Tuning an antibody Fv against a Streptomyces DUF7739 protein

An arginine stood on a helix in the middle of the site, within reach of both antibody chains. It belonged to our target, a DUF7739 domain-containing protein from Streptomyces. Every structure here was computed rather than measured, and every effect on binding was a judgment drawn from how a structure prediction model rated the interface.

The target sequence: MSSWSISHGTSEGGRLHCAYGSTAVLARHLAHVLSAADWRSIKWVFDRPRGAPFAVADTAASRIADVLYRACGHELMPEVWAVMAYDLAVTADRAAGSREPWTWT

The starting Fv: VH: EVKLVESGGGLVKPGGSLKLSCTASGISIKYKQMSWVRQIPEKRLEWVASINVIGRPYYPDSVKGRFTISRDNVRNILYLQMSSLRSEDTALYYCARGIGFGYWGQGTLVTVSS VL: DIVMTQAAFSNPVTLGTSASISCRSTKSFDPSDLFYDLYWYLQKPGQSPQLLIYQISKRVSGVPDRFSSSGSGTDFTLRISRVEAEDVGVYYCAQSYGYTTTFGGGTKLEIK

Structure prediction before any mutation:
């Protein structure tokens, strides 16, 4: 009912907590600033049912991080959502760098 | 209000060096891609450097190896270190914020001449 | 390398009528291309460029709806309906691919 707990690259590390509502609003901003192709490449992560854990392979996490960094850096991304996109991208990037799954629980 | 102010331009001889600065106010540059774009006299625009939100720099072949973009997110300043300058580097150099270059400064003039 | 081509001048237009500015790229846009974008900028006399359009056809907030843009493949068009005196300046297209951006040569909009 409250939030996703998102891995920081290892299951033993700290986790990023994102309210379900916040991830939904972030998704709308991502769709606005990203091209249709770039959004489509990551949309499936944001479409996952609330409260249903999933994992993303390290190679896919690496790609998602790159798309999120691009969205973060877009001039039309409001700063509050740029910060959230950045923090999310870092978690995916660290998972990819550690060659571990990026997990949302 | 976002405001970008470039400085450090001037006259320099071929082979010389010059460091440009861009001071941003109204928003932190930490979460934005920052870029330098130059305008060659009589209107041509050319992208010359970008640095993304995680500090990775990108350059076109025309300046790669000679120019270095960097950022100081604490002071909110973007830099362009130029070396091995050539006459074709003569231009008005703009600082631009964000992917898509949503805000531009006024530019600082670099003249490379013997 | 990618080259973006624009005519240096538009046909002069009468205030209140429509103008079109064309841009052609040597690299064909595929809708499935990732990290691709197409921009339009206006540089008014004595000013820095300003972003009008991103992602081929999206207007930046505050840009009047009389500006529109479309295109695909290699050909892109900016259309200005009901041209006003304040629209005078040079219009640049730019194509980005990853972190690389290439500008067109600019098209000067002239009023009769």
């Amino acid at each position: 009912m409250s939030s996703w707990s998102i891995s920081h690259g290892t299951s033993e590390g700290g986790r990023l907590h994102c309210a379900y509502g916040s991830t939904a609003v972030l998704a709308r901003h991502l769709a606005h600033v990203l091209s249709a192709a770039d959004w489509r490449s990551i949309k499936w992560v944001f479409d996952r049912p609330r409260g249903a854990p999933f994992a993303v392979a390290d190679t896919a996490a690496s790609r998602i991080a790159d798309v999120l960094y691009r969205a973060c850096g877009h001039e039309l991304m409001p700063e509050v959502w740029a910060v959230m996109a950045y923090d999310l991208a870092v978690t995916a990037d660290r998972a990819a760098g550690s060659r571990e799954p990026w997990t949302w629980t | 209000e976002v405001k970008l102010v470039e400085s450090g331009g001037g006259l320099v001889k071929p082979g010389g060096s010059l460091k440009l600065s861009c001071t941003a106010s109204g928003i932190s540059i930490k979460y934005k891609q920052m870029s330098w774009v130059r305008q060659i006299p009589e209107k041509r625009l050319e992208w010359v450097a970008s640095i993304n939100v995680i500090g990775r720099p990108y350059y076109p072949d025309s300046v790669k190896g000679r120019f270095t973009i960097s950022r100081d997110n604490v002071r909110n300043i973007l830099y362009l270190q130029m070396s091995s300058l050539r006459s074709e580097d003569t231009a008005l150099y703009y600082c631009a914020r964000g992917i898509g270059f949503g805000y531009w400064g006024q530019g600082t003039l670099v003249t490379v001449s013997s | 390398d990618i080259v973006m081509t624009q005519a240096a001048f538009s046909n002069p237009v009468t205030l209140g009528t429509s103008a079109s500015i064309s841009c052609r790229s040597t690299k064909s846009f595929d809708p499935s291309d990732l990290f691709y974008d197409l921009y339009w900028y206006l540089q008014k006399p004595g000013q820095s460029p300003q972003l009008l359009i991103y992602q081929i056809s999206k207007r930046v907030s505050g840009v009047p709806d009389r500006f529109s843009s479309s295109g695909s493949g290699t050909d892109f068009t900016l259309r200005i309906s009901r041209v006003e005196a304040e629209d005078v300046g040079v219009y640049y297209c730019a194509q980005s691919y990853g972190y690389t951006t290439t500008f067109g040569g600019g098209t000067k909009l002239e009023i009769k």

Heavy-chain residues carry the prefix H:, light-chain residues carry L:, and target residues have no prefix. Numbering runs sequentially along each chain and follows no antibody scheme.

That arginine was R70. In the starting model, H:I99 and L:F35 lay against it, and the backbone of L:G98 hydrogen-bonded to it. To one side, the heavy chain covered Y69, C72, V83 and Y86 and held the stretch from G73 to M77. To the other, the light chain reached from H32 to D38. A script chose the swaps, and each mutant was built on and compared with the best design so far, which we will call the reference.

Mutant 1. We began with H:G98->M + L:Y36->L, and computed binding went down sharply. H:G98, in CDR-H3, had only grazed G73 and E75, while L:Y36, in CDR-L1, had brushed S35 and R70. The mutant could not be placed reliably on the target, so there were no new contacts to read. The glycine sat beside H:I99, whose backbone paired with the target's, and a side chain there may have disturbed that close approach. The lost tyrosine ring could also have been responsible.

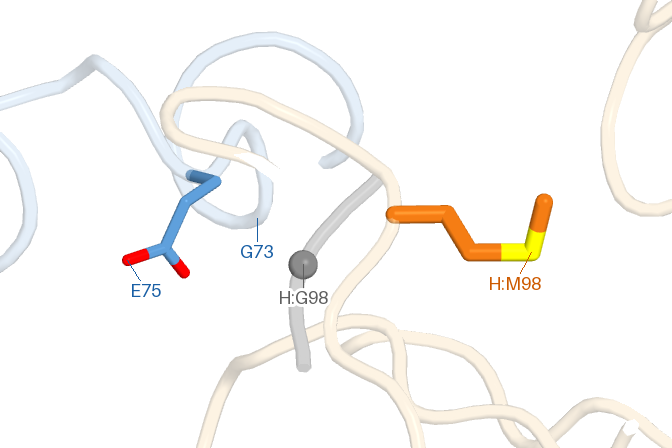
H:G98->M is laid onto the reference pose near G73 and E75, with the old side chain gray, the new one orange and target residues blue. Dashes in these pictures mark polar contacts in a single prediction; only those that persist from model to model count as bonds in the text.

Mutant 2. With H:Y31->I + L:G98->K, the predicted effect was strongly negative. H:Y31, in CDR-H1, had rested on V83 and Y86, and L:G98, in CDR-L3, had offered its backbone to R70. No dependable binding arrangement remained. Isoleucine may have covered the hydrophobic patch less well than a flat ring, and lysine would have brought a positive charge toward the arginine, but the two effects could not be separated.

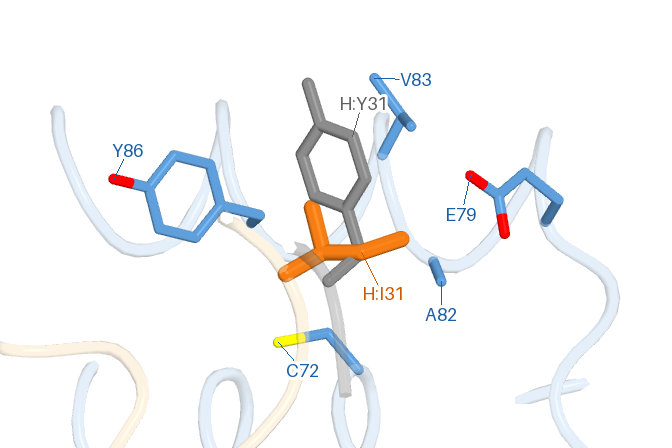
H:Y31->I is shown with target residues C72, E79, A82, V83 and Y86.

Mutant 3. The pair H:G98->H + L:F35->L was predicted to weaken binding greatly. L:F35, in CDR-L1, had nestled against D66, V67 and R70, with its backbone hydrogen-bonded to D38, and H:G98 had been just within reach of G73 and E75. The model now found no convincing complex. Leucine may have filled the phenylalanine's place poorly, or histidine, like methionine before it, may have been too much for a glycine position.

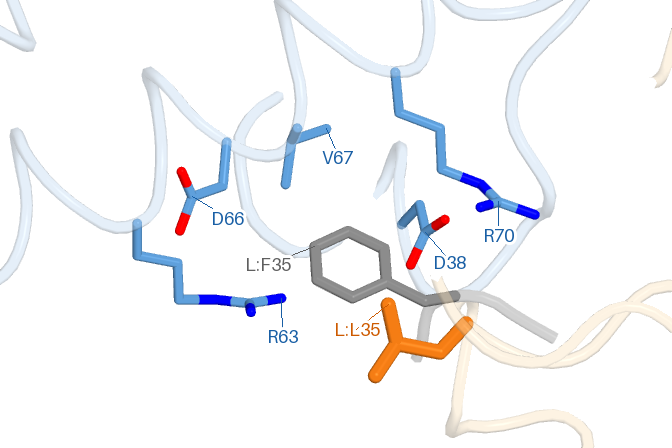
L:F35->L is overlaid on the reference pose among D38, R63, D66, V67 and R70.

Mutant 4. Next came H:R56->L + L:S96->R, and predicted affinity decreased steeply. H:R56, in CDR-H2, had made glancing contact with D66, as had L:S96, in CDR-L3, with R70. The mutant's position on the target was uncertain. Electrostatics offered a plausible reading, since one swap removed a positive charge near an aspartate and the other added one near an arginine.

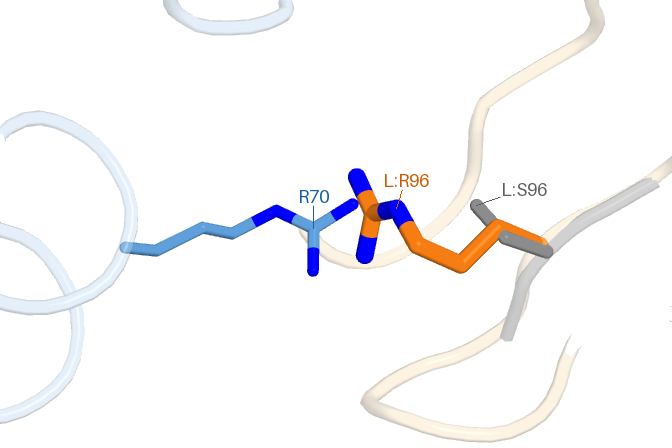
L:S96->R is superimposed on the reference pose beside the target's R70.

Mutant 5. For H:S28->N + L:S96->E, computed binding went up. Both serines had been at the limit of contact, H:S28 in CDR-H1 with E79 and L:S96 with R70. Now H:N28 hydrogen-bonded to E79, and L:E96 formed a salt bridge with R70. Each longer side chain apparently closed a gap with suitable chemistry, an amide donor for the target's glutamate and a carboxylate for its arginine. Neither could be credited alone. Both were carried forward in the new reference.

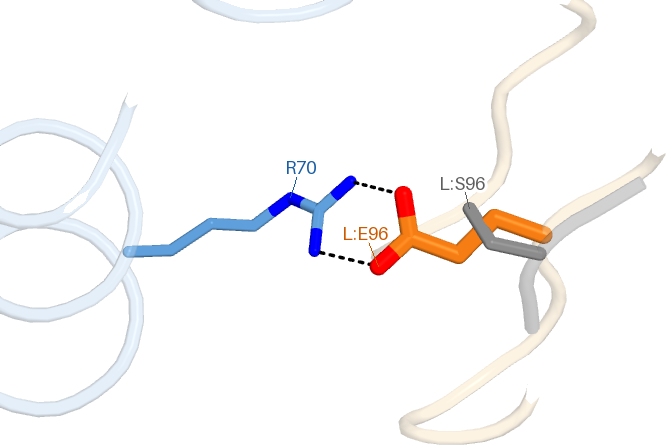
L:S96->E is shown with the target's R70.

Mutant 6. The design carrying H:V53->I + L:Y54->F was expected to be a much weaker binder. In CDR-H2, H:I53 lay against Y69, C72 and Y86, just as the valine had. In the light-chain framework, L:F54 kept the tyrosine's contact with L76 but lost its hydrogen bond to the target's H32. The chemistry amounted to one carbon added and one hydroxyl removed, and the contacts did not explain so large a drop. Mutant 5 remained the reference.

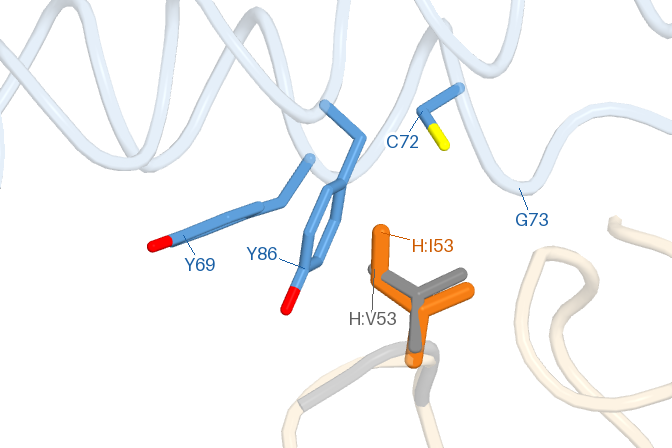
H:V53->I appears against Y69, C72, G73 and Y86.

Mutant 7. Two neighbors in CDR-H1 changed in H:Y31->M + H:K32->W, and the predicted effect was heavily negative. H:Y31 had covered C72, V83 and Y86, while H:K32 had hydrogen-bonded to the backbone of H74 and M77. No trustworthy placement emerged afterward. Lysine's slender chain and charged tip suit exposed backbone carbonyls, and a bulky indole probably could not imitate that. Losing the aromatic ring next door may have contributed too.

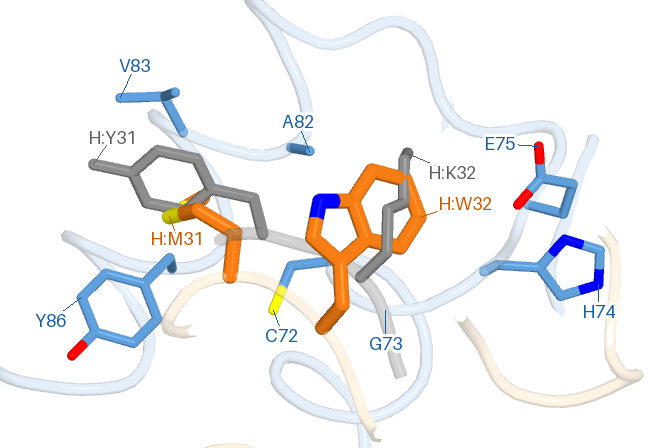
H:Y31->M + H:K32->W are shown with C72, G73, H74, E75, A82, V83 and Y86.

Mutant 8. Predicted affinity decreased markedly with L:S32->L + L:F35->M, both in CDR-L1. L:S32 had skimmed A37 and R40, whereas L:F35 had been seated among D38, D66, V67 and R70. The model could not settle on a bound arrangement. A second nonaromatic replacement for L:F35 had now fared badly, which suggested that the ring's shape mattered, although each had come with another swap.

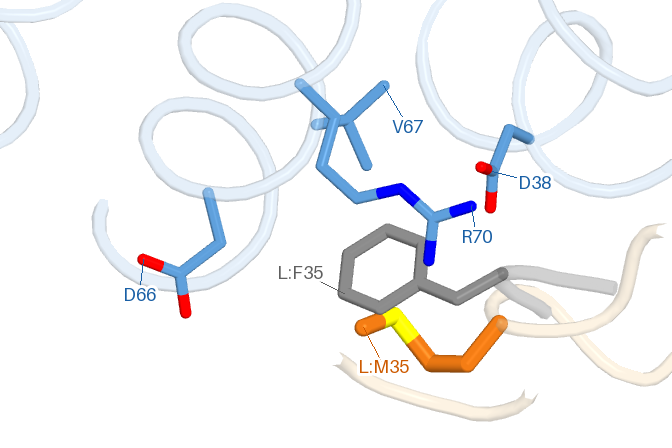
L:F35->M is drawn among D38, D66, V67 and R70.

Mutant 9. Swapping two tyrosines, H:Y103->F + L:Y36->K, was predicted to weaken binding severely. In the reference, H:Y103 of CDR-H3 had only a faint contact with E75, and L:Y36 one with S35. Such slight contacts did not account for the loss of a credible complex. Lysine may have been unwelcome in the neighborhood of R70, or either tyrosine may have supported the antibody's own loops.

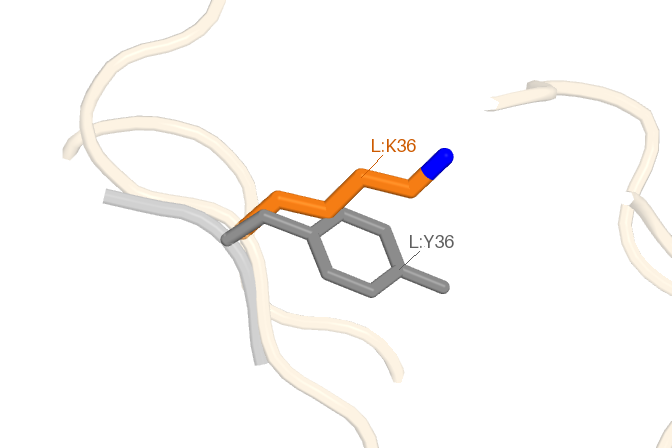
L:Y36->K is laid onto the reference pose, with no target residue close enough to draw.

Mutant 10. The single swap L:D37->Y sent computed binding far down. This CDR-L1 aspartate had scarcely reached R70, yet with tyrosine in its place the Fv had no well-defined position on the target. Here the loss belonged to one position. Charges attract without close packing, so the aspartate may have helped accommodate the arginine. Alternatively, the large ring may have crowded the interface.

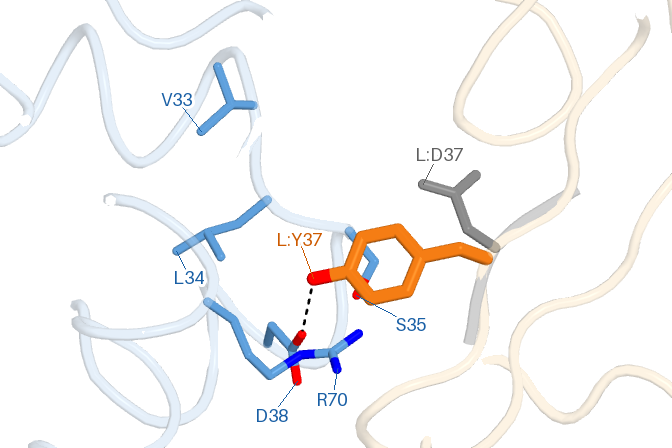
L:D37->Y is shown near target residues V33, L34, S35, D38 and R70.

Mutant 11. With H:V53->F + H:R56->Y in CDR-H2, the Fv was expected to be a far weaker binder. H:V53 had fitted against Y69, C72 and Y86, and H:R56 had lain at the fringe of D66. The new complex was too uncertain to interpret. Both larger replacements for the valine had now accompanied big losses, consistent with limited room, but so had both removals of the arginine's charge.

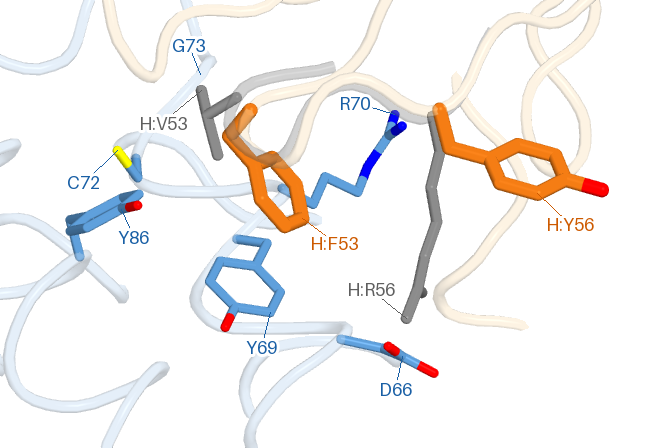
H:V53->F + H:R56->Y are overlaid on the reference pose with D66, Y69, R70, C72, G73 and Y86.

Mutant 12. For L:D37->F alone, the predicted effect was negative and large. The aspartate's light contact with R70 again gave way to a complex that could not be modelled with confidence. Since phenylalanine fared as tyrosine had, the hydroxyl was unlikely to have been the trouble. Lost charge and added bulk both remained possible causes.

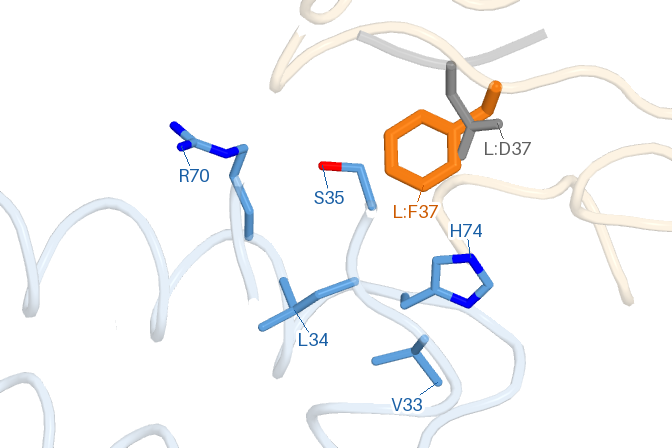
L:D37->F appears with target residues V33, L34, S35, R70 and H74.

Mutant 13. When L:Y54->F was made by itself, predicted affinity increased. The tyrosine had hydrogen-bonded to H32 and leaned on L76, whereas the phenylalanine packed against H32, H74 and L76. Without its hydroxyl, the ring seemingly settled better among the target's histidines, enough to repay the lost bond. This also clarified mutant 6, which differed from this one only by H:V53->I. The isoleucine was therefore the costly swap, at least alongside L:F54. We carried L:F54 forward, and this mutant became the reference.

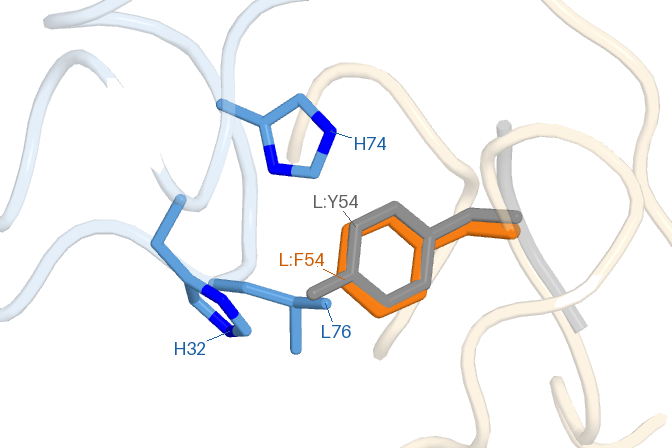
L:Y54->F is shown with the target's H32, H74 and L76.

Mutant 14. Turning an acid into its amide in CDR-L1, L:D33->N, was predicted to weaken binding by a wide margin. The aspartate had just brushed A37, and the asparagine kept no consistent contact. The Fv shifted on the target, losing both a salt bridge that H:R56 made with D66 in the reference and the packing of L:F54 against H32. The local contact explained little, so the charge may have served to shape the loop or orient the antibody.

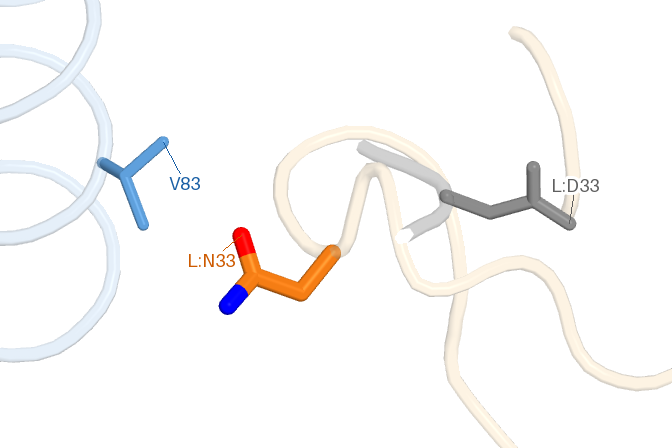
L:D33->N is shown with the target's V83, with the old binder laid onto the new pose.

Mutant 15. After H:K32->R + L:Y36->N, computed binding went down a long way. H:K32 had bonded to the backbone of H74 and M77 and rested against E75, while L:Y36 had lightly met S35 and R70. No reliable bound structure was found. Arginine preserved the charge, but its broad, flat tip may not have fitted where lysine's did. Then again, every mutant lacking L:Y36 had done poorly, always with a second swap, so the cause stayed open.

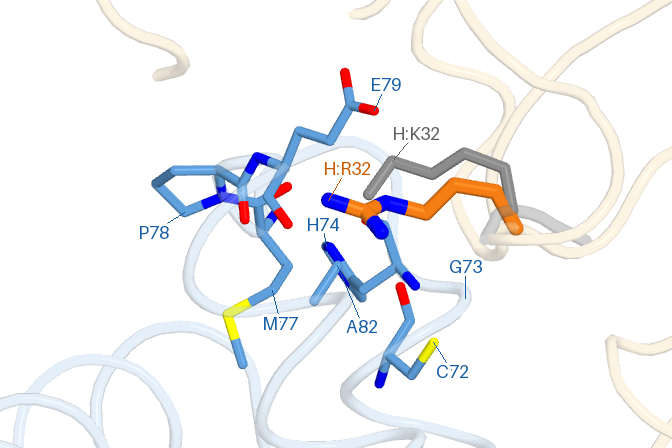
H:K32->R is superimposed on the reference pose with C72, G73, H74, M77, P78, E79 and A82.

Mutant 16. The CDR-L1 pair L:P31->D + L:L34->M was predicted to strengthen binding. L:P31 had hovered at the edge of A37 and R40, and L:D31 now hydrogen-bonded to R40 through its own backbone. L:M34 kept the leucine's contacts with A37 and D38 and extended to S41. Removing proline may have freed the loop while placing an acid near an arginine, and flexible methionine may have followed the helix surface more closely. Their shares were unknown, and both swaps were kept.

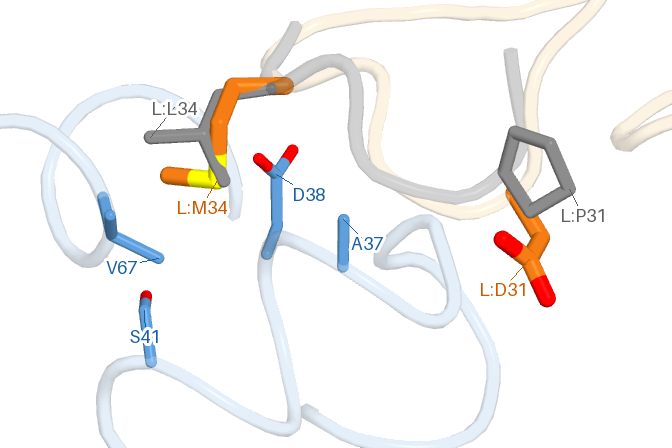
L:P31->D + L:L34->M are drawn with A37, D38, S41 and V67.

Mutant 16 was the best design overall. It carried H:S28->N + L:P31->D + L:L34->M + L:Y54->F + L:S96->E, its interface was modelled with confidence, and it was expected to be a far stronger binder than the starting Fv.

The final Fv: VH: EVKLVESGGGLVKPGGSLKLSCTASGINIKYKQMSWVRQIPEKRLEWVASINVIGRPYYPDSVKGRFTISRDNVRNILYLQMSSLRSEDTALYYCARGIGFGYWGQGTLVTVSS VL: DIVMTQAAFSNPVTLGTSASISCRSTKSFDDSDMFYDLYWYLQKPGQSPQLLIFQISKRVSGVPDRFSSSGSGTDFTLRISRVEAEDVGVYYCAQEYGYTTTFGGGTKLEIK

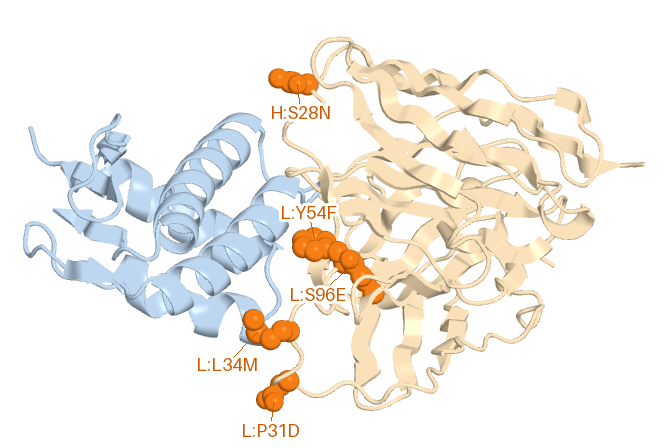
The whole final complex is shown with the target pale blue, the binder pale orange and the side chains that differ from the start as orange spheres.

So what did this target want? Around R70, the predictions favored hydrophobic packing from H:I99 and the ring of L:F35, with acidic side chains at L:E96 and L:D37. Along the stretch from C72 to M77, the favored design used backbone pairing from H:Q33 and H:I99, a slim donor at H:K32, and a salt bridge from H:R97 to E75. H:R56 supplied a positive partner for D66.

On the patch formed by Y69, C72, V83 and Y86, the predictions favored keeping an aromatic H:Y31 and a small, branched H:V53. Against H32, H74 and L76, they preferred the plain ring of L:F54 to tyrosine. At the margins, they favored designs with an amide at H:N28, an acid at L:D31 and a flexible hydrophobic chain at L:M34, though each arrived as half of a pair.

The clearest things to avoid were an aromatic ring in place of L:D37, a neutral amide in place of L:D33, and extra bulk at H:V53. Paired swaps also argued, less directly, against adding positive charge near R70 and against replacing H:G98 or L:Y36. In these predictions, a residue that hardly met the target was often still costly to change.